Designing a minibinder against an SCF ubiquitin ligase subunit

The starting design is a 79-residue minibinder: QIKFRLGNLLFWFDDDKGSFAFSDDTDDEEEIDQLEKVATAILKRFYKDNYDKDVKIKVEKRKRKDGKTLLIAYVRVIN

Its target is a subunit of a eukaryotic SCF E3 ubiquitin ligase complex: MANTTTASSEKSISITTSDGITMNVPRPVAERSILIKNLLEDLGGESEESIPIPNVNEAVMKKVLEWCEHHRSDPPATQDDDSDSRKKSTDIDEWDQKFMQVDQEMLFEIILAANYLDIKALLDVGCKTVANMIKGKSPDEIRKTFNIQNDFTPEEEEQIRRENEWAEDR

The predicted pose of the binder on its target:
């Protein structure tokens, strides 16, 4: 029992990132991703081939797996299945807050990866982090925080504005 | 009216109407679907946290004059 923490007794799986890097991941950590869990049940139940993850590079995957490892010890299904996720989604615990202290490009990549990998709790923490960054700020404060550039032509802006008025329809 | 960028997403907020647009370099339907879901999640959280409003999101794809694909998400407040 105590000597079973390596690959064969706590099963590890292999994933290959979008930039071609192979990573060995403990199965309980990897299965925090519903995408990977489903793939393991469908494709790799008997296969030891690496699972390709085409939309996430190694740098981003390392961050995601760090989060999954930290949350591996939480009682995720038993406690979170009591459906108090609304309470949890309004508070970001201290570890998650520190985890999200990354530059804005990495924050965006983590959010994209969490969505692709179907890691709902990580996606929620990421989206809450963005919402908190803009909460209660004036337009000038938000421009300074996010280094806003306007990539739209005047014609694109006019069309977006026109269609946005249409989208207010109830 | 508030605009901010997060990675390849450009968010555009109107105080009373709710809207945003974002840009990406892809015609890949899986990437487009992923960006739509992420933008939706961010917008839903933003409107709920800041305005206590629930929203629906509709996404549209357009080709920019430089050949890049523009994804535009339109926000409709439900309540």
């Amino acid at each position: 029992m105590a000597n079973t923490t390596t690959a064969s007794s706590e099963k590890s799986i292999s994933i290959t990132t979008s930039d071609g890097i192979t990573m060995n991941v403990p199965r309980p950590v990897a299965e925090r991703s519903i995408l990977i869990k489903n793939l393991l049940e469908d494709l790799g139940g008997e296969s030891e081939e690496s699972i390709p993850i085409p939309n996430v590079n190694e740098a981003v995957m390392k961050k995601v797996l760090e989060w999954c490892e930290h949350h591996r010890s939480d009682p995720p299904a038993t406690q979170d299945d009591d459906s108090d996720s609304r309470k949890k989604s309004t508070d970001i615990d201290e570890w998650d807050q520190k985890f999200m202290q990354v530059d804005q490009e990495m924050l965006f990549e983590i959010i994209l990866a969490a969505n692709y990998l179907d890691i709902k709790a990580l996606l929620d923490v990421g989206c809450k982090t963005v919402a908190n960054m803009i909460k209660g700020k004036s337009p000038d404060e938000i421009r300074k925080t996010f280094n806003i550039q306007n990539d739209f032509t005047p014609e694109e802006e006019e069309q977006i504005r026109r269609e946005n008025e249409w989208a207010e329809d109830r | 009216q508030i605009k901010f960028r997060l990675g390849n997403l450009l968010f555009w907020f109107d105080d009373d109407k709710g809207s945003f647009a974002f840009s990406d370099d892809t015609d890949d339907e899986e990437e487009i679907d992923q960006l739509e879901k992420v933008a939706t999640a961010i917008l839903k959280r933003f409107y709920k946290d800041n305005y206590d409003k629930d929203v629906k999101i509709k996404v549209e794809k357009r080709k920019r004059k430089d050949g890049k694909t523009l994804l535009i998400a339109y926000v409709r407040v439900i309540n």

All structures and outcomes here are computed; none is measured.

The binder's first strand and its helix cover a hydrophobic surface that includes the target's Phe108, Ile111, Val130, Ile134 and Phe146. Its later strands meet a more polar target stretch, from Glu156 to Asp169. Each trial edits the working design, meaning the best binder so far.

Trial 1. We try proline in place of Gly7, in a loop grazing the target's Phe108, and tyrosine in place of Arg62, which touches the target's Gln159 and forms a salt bridge with its Glu163. The pair seems to hurt predicted binding and is dropped. No reliable pose emerges; a stiffened loop or the lost charge could be responsible.

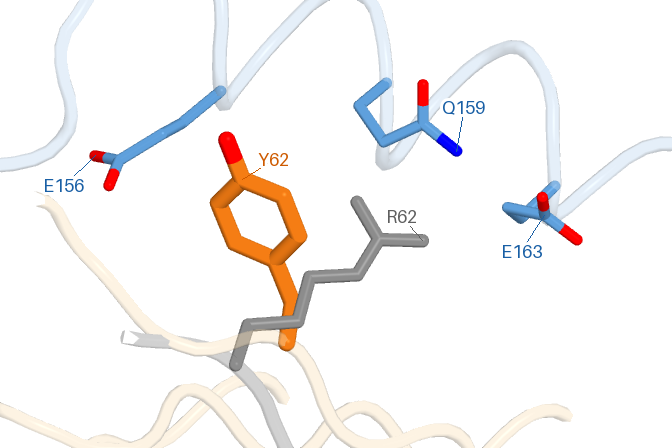
Tyrosine in place of Arg62 near the target's Glu156, Gln159 and Glu163, with the old side chain gray, the new one orange and target residues blue. Here and below, any dashes link polar atoms that lie close in one sampled model; a bond that most other predictions lack is treated as absent in the text.

Trial 2. The edit is phenylalanine in place of Leu6, a first-strand residue resting on the target's Gln104 and Phe108. The variant is predicted to be affinity-enhancing and becomes the working design. The ring touches the target's Leu107, Phe108, Ile111, Val130 and Phe146, probably filling a hydrophobic pocket between helices more fully than leucine.

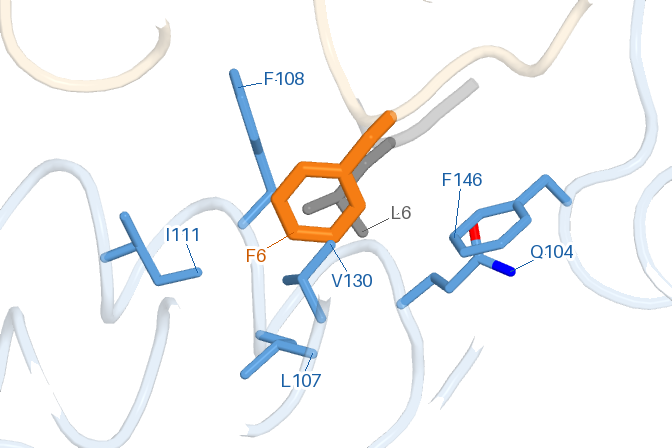
Phenylalanine in place of Leu6, with the target's Leu107, Phe108, Ile111, Val130 and Phe146.

Trial 3. We put methionine in place of Lys65, a loop residue with no lasting target contact. With this edit, predicted binding stays about level, so lysine remains. Methionine finds no steady partner either, which likely explains the indifference.

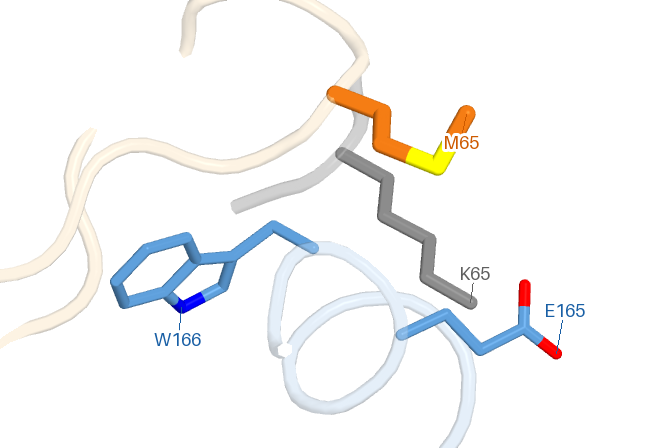
Methionine in place of Lys65 near the target's Glu165 and Trp166, with the old binder laid onto the new pose.

Trial 4. Next is valine in place of Phe6, whose ring sits among the target's Phe108, Ile111, Val130 and Phe146. Predicted affinity falls sharply, and Phe6 stays. The variant cannot be placed with confidence. Valine, shorter than both leucine and phenylalanine, presumably leaves the pocket underfilled.

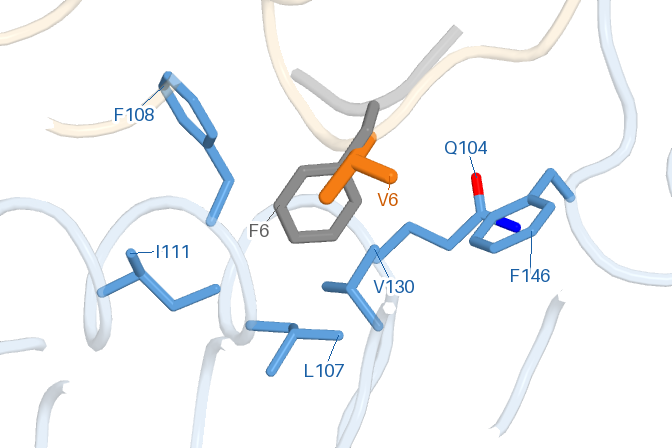
Valine in place of Phe6, with the target's Phe108, Ile111, Val130 and Phe146.

Trial 5. We combine arginine in place of Phe20, which has no steady target contact, with asparagine in place of Gln34, which lies against the target's Leu112 and hydrogen-bonds to its backbone. The pair seems to help predicted binding, and both are kept. Arg20 reaches the target's Ile160, while Asn34 hydrogen-bonds to its Asn115. Either contact might account for the gain, which comes despite the loss of salt bridges from the binder's Lys3 and Arg62.

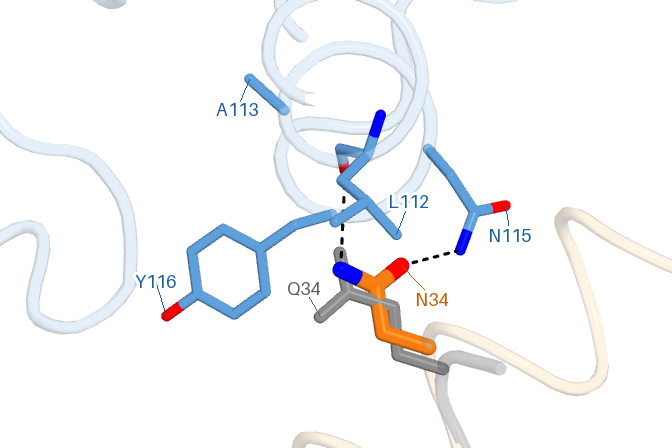
Asparagine in place of Gln34, with the target's Leu112, Asn115 and Tyr116.

Trial 6. The edit is tyrosine in place of Phe46, a helix residue against the target's Ile134. This variant is modelled as affinity-lowering and is set aside. Tyrosine keeps that contact, but the binder shifts, perhaps because the added hydroxyl suits these nonpolar surroundings poorly.

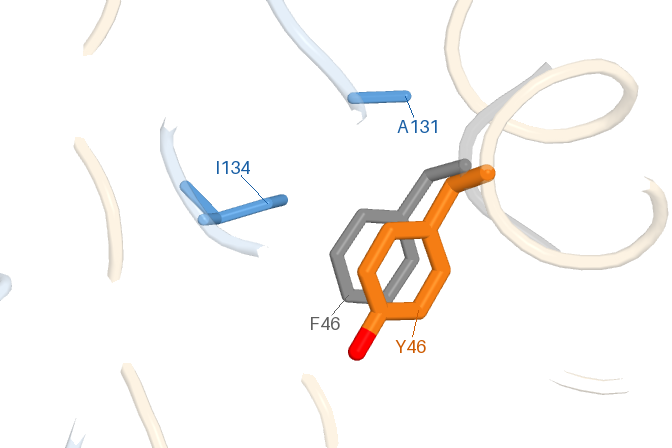
Tyrosine in place of Phe46, with the target's Ala131 and Ile134.

Trial 7. We try asparagine in place of Leu10, which brushes the target's Ile148, and leucine in place of Val38, which sits against its Ile111, Leu112 and Asn115. If we make both, predicted binding goes far down, so neither is kept. Asn10 has no steady contact, and Leu38 meets the target's Phe108 and Ile111 in a shifted pose. The larger leucine may displace the helix, though its effect is not isolated.

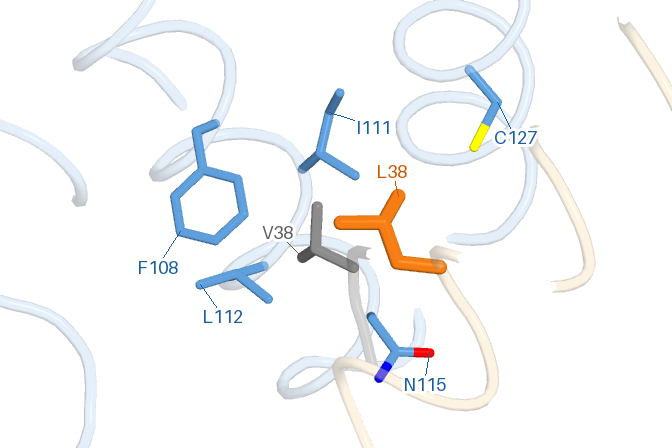
Leucine in place of Val38, with the target's Phe108, Ile111, Leu112 and Asn115.

Trial 8. Asparagine goes in place of both Glu30, which hydrogen-bonds to the target's Asn55, and Ile42, which rests on its Cys127 and Val130. Predicted affinity drops steeply, and the working design stands. No dependable pose is found. Burying a polar amide at position 42 is a plausible cause, but losing Glu30 may also matter.

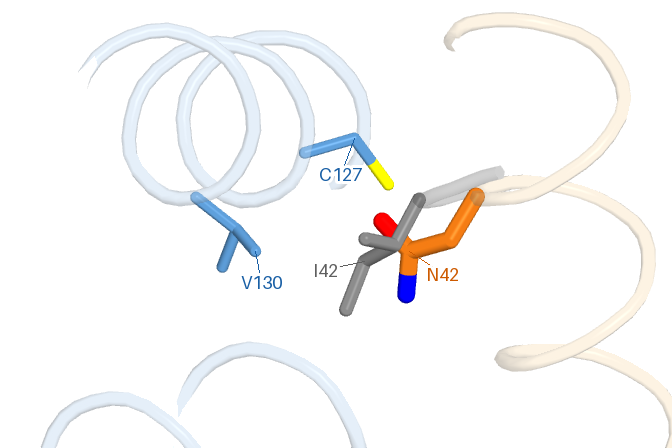
Asparagine in place of Ile42, with the target's Cys127 and Val130.

Trial 9. We put tyrosine in place of Phe6, nestled against the target's Leu107, Phe108, Ile111 and Val130, and tyrosine in place of Arg62, now only skimming its Glu156 and Gln159. The pair seems to hurt predicted binding badly and is discarded. The pose is uncertain. A hydroxyl in the hydrophobic pocket could be costly, but Tyr62 also figures in the loss in trial 1, so the blame is unresolved.

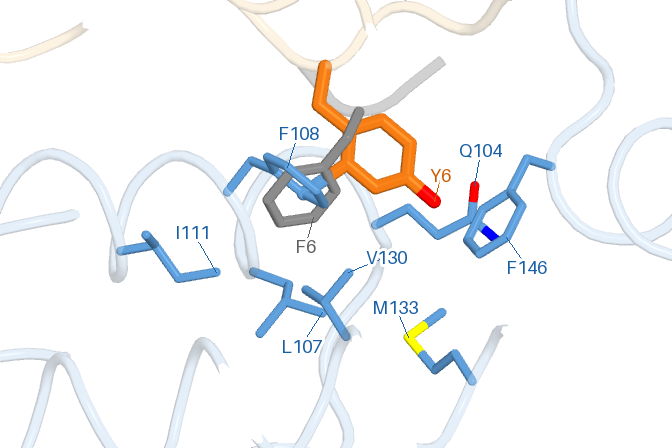
Tyrosine in place of Phe6, with the target's Leu107, Phe108, Ile111, Val130 and Met133.

Trial 10. The edits are phenylalanine in place of Ala41, which grazes the target's Cys127, and tyrosine in place of Arg45, which lies along its Cys127, Lys128 and Ala131. The variant is computed to be affinity-lowering and is not kept. Phe41 reaches the target's Leu123 and Tyr45 hydrogen-bonds to its Asp124, yet the binder moves. The bulky rings may gain these contacts at the expense of overall fit.

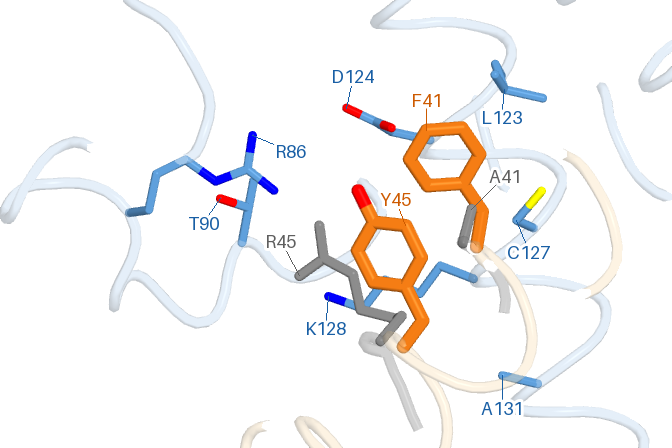
Tyrosine in place of Arg45 and phenylalanine in place of Ala41, with the target's Leu123, Asp124, Cys127 and Lys128.

Trial 11. We try leucine in place of Ile42, which contacts the target's Cys127 and Val130. With this edit, predicted binding goes up, and Leu42 joins the working design. Its partners are the same, but the pose adjusts: the binder's Phe6 regains the target's Phe146, and its Lys3 again pairs with the target's Glu157. Different branching, still nonpolar, probably lets the surfaces settle together better.

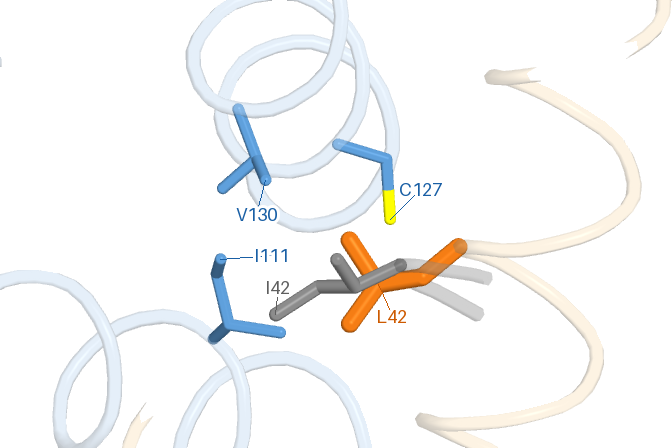
Leucine in place of Ile42, with the target's Ile111, Cys127 and Val130.

Trial 12. We combine valine in place of Asn50, which touches the target's Lys135, with glutamate in place of Arg62, again salt-bridged to the target's Glu163. Predicted affinity rises, and both edits carry forward. Val50 adds contact with the target's Ile134, and Glu62 forms a salt bridge with its Arg162. Wider hydrophobic cover, the new charge pairing, or both may be responsible.

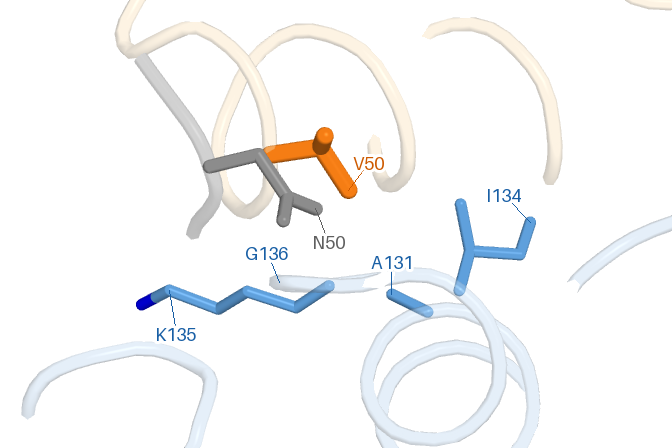
Valine in place of Asn50, with the target's Ile134 and Lys135.

Trial 13. Next come glutamate in place of Asp25, a loop residue without a steady target partner, and arginine in place of Lys58, which leans on the target's Trp166. The pair seems to matter little for predicted binding and is not adopted. Glu25 hydrogen-bonds to the target's Gln159 while Arg58 loses the tryptophan, so gains and losses may cancel.

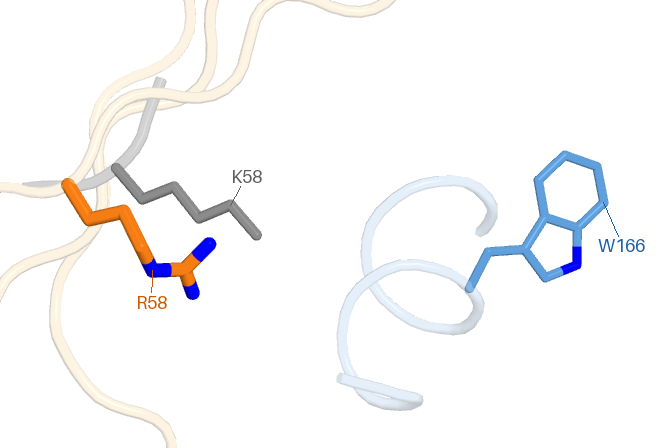
Arginine in place of Lys58, with the target's Trp166.

Trial 14. The edit is arginine in place of Phe46, which now covers the target's Val130, Ala131 and Ile134. The variant is predicted to be strongly affinity-lowering, so Phe46 stays. No trustworthy pose results. Together with trial 6, this suggests a patch that tolerates a hydroxyl poorly and a charge still less.

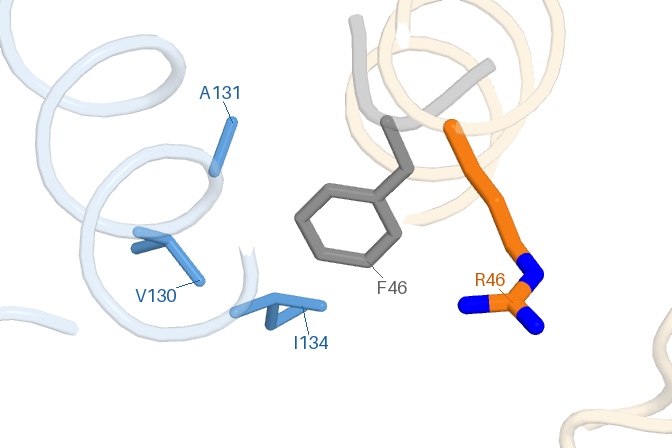
Arginine in place of Phe46, laid onto the earlier design's pose, with the target's Val130, Ala131 and Ile134.

Trial 15. We try histidine in place of Phe4, which sits against the target's Ile134, Ile142 and Phe146, and asparagine in place of Asp49, which hydrogen-bonds to its Ser89 and, through the backbone, its Lys135. If we make both, predicted binding goes far down, and neither is retained. The binder has no well-defined placement. A more polar ring in the hydrophobic cluster is a likely cause, although the lost charge could contribute.

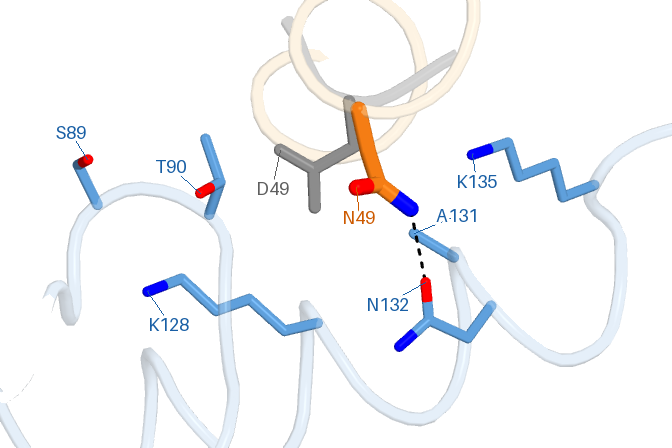
Asparagine in place of Asp49, with the target's Ser89, Ala131 and Lys135.

Trial 16. The edits are glutamate in place of Leu10, which touches the target's Phe152 and Glu156, and valine in place of Phe22, which touches its Glu156, Gln159 and Ile160. Predicted affinity is about flat, and the working design is unchanged. Neither new residue holds a steady target contact, so the contacts do not explain the tolerance; perhaps the old ones contribute little.

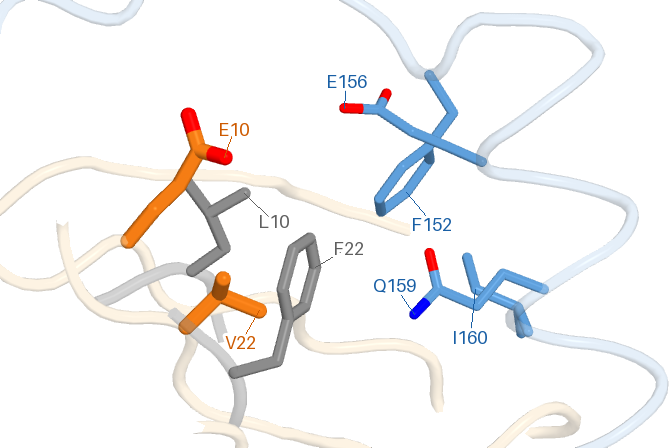
Glutamate in place of Leu10 and valine in place of Phe22, with the target's Phe152, Glu156, Gln159 and Ile160.

The best design overall comes from trial 12 and is predicted to bind far better than the start, with a confidently modelled interface. It carries Phe6, Arg20, Asn34, Leu42, Val50 and Glu62: QIKFRFGNLLFWFDDDKGSRAFSDDTDDEEEIDNLEKVATALLKRFYKDVYDKDVKIKVEKEKRKDGKTLLIAYVRVIN

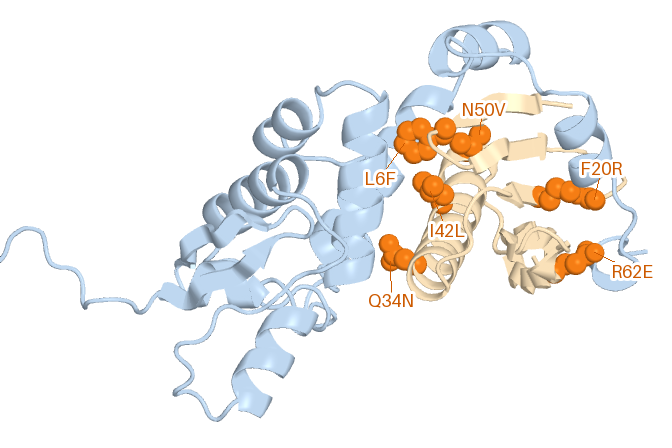
The whole final complex, with the target pale blue, the binder pale orange and side chains that differ from the start as orange spheres.

For this target, the predictions favor a closely fitted nonpolar core. On the binder's first strand, that means phenylalanine at position 6, between the target's Phe108, Ile111, Val130 and Phe146, and probably at position 4 too. On the binder's helix, they favor leucine at 42 against the target's Cys127 and Val130, phenylalanine at 46 against its Ile134, and probably a compact valine at 38.

Around this core, the predictions favor the binder's Arg20 with Asn34, and its Val50 with Glu62, each tested only as a pair. These supply hydrogen bonds, extra nonpolar cover and a salt bridge to the target's Arg162. Binder positions 10, 22, 25, 58 and 65 look more forgiving. The changes to avoid are a small side chain at 6, a hydroxyl or positive charge at 46 and, less certainly because the edits are paired, polar groups at 4, 6 or 42, added bulk at 38, aromatic rings at 41 and 45, proline at 7 and tyrosine at 62.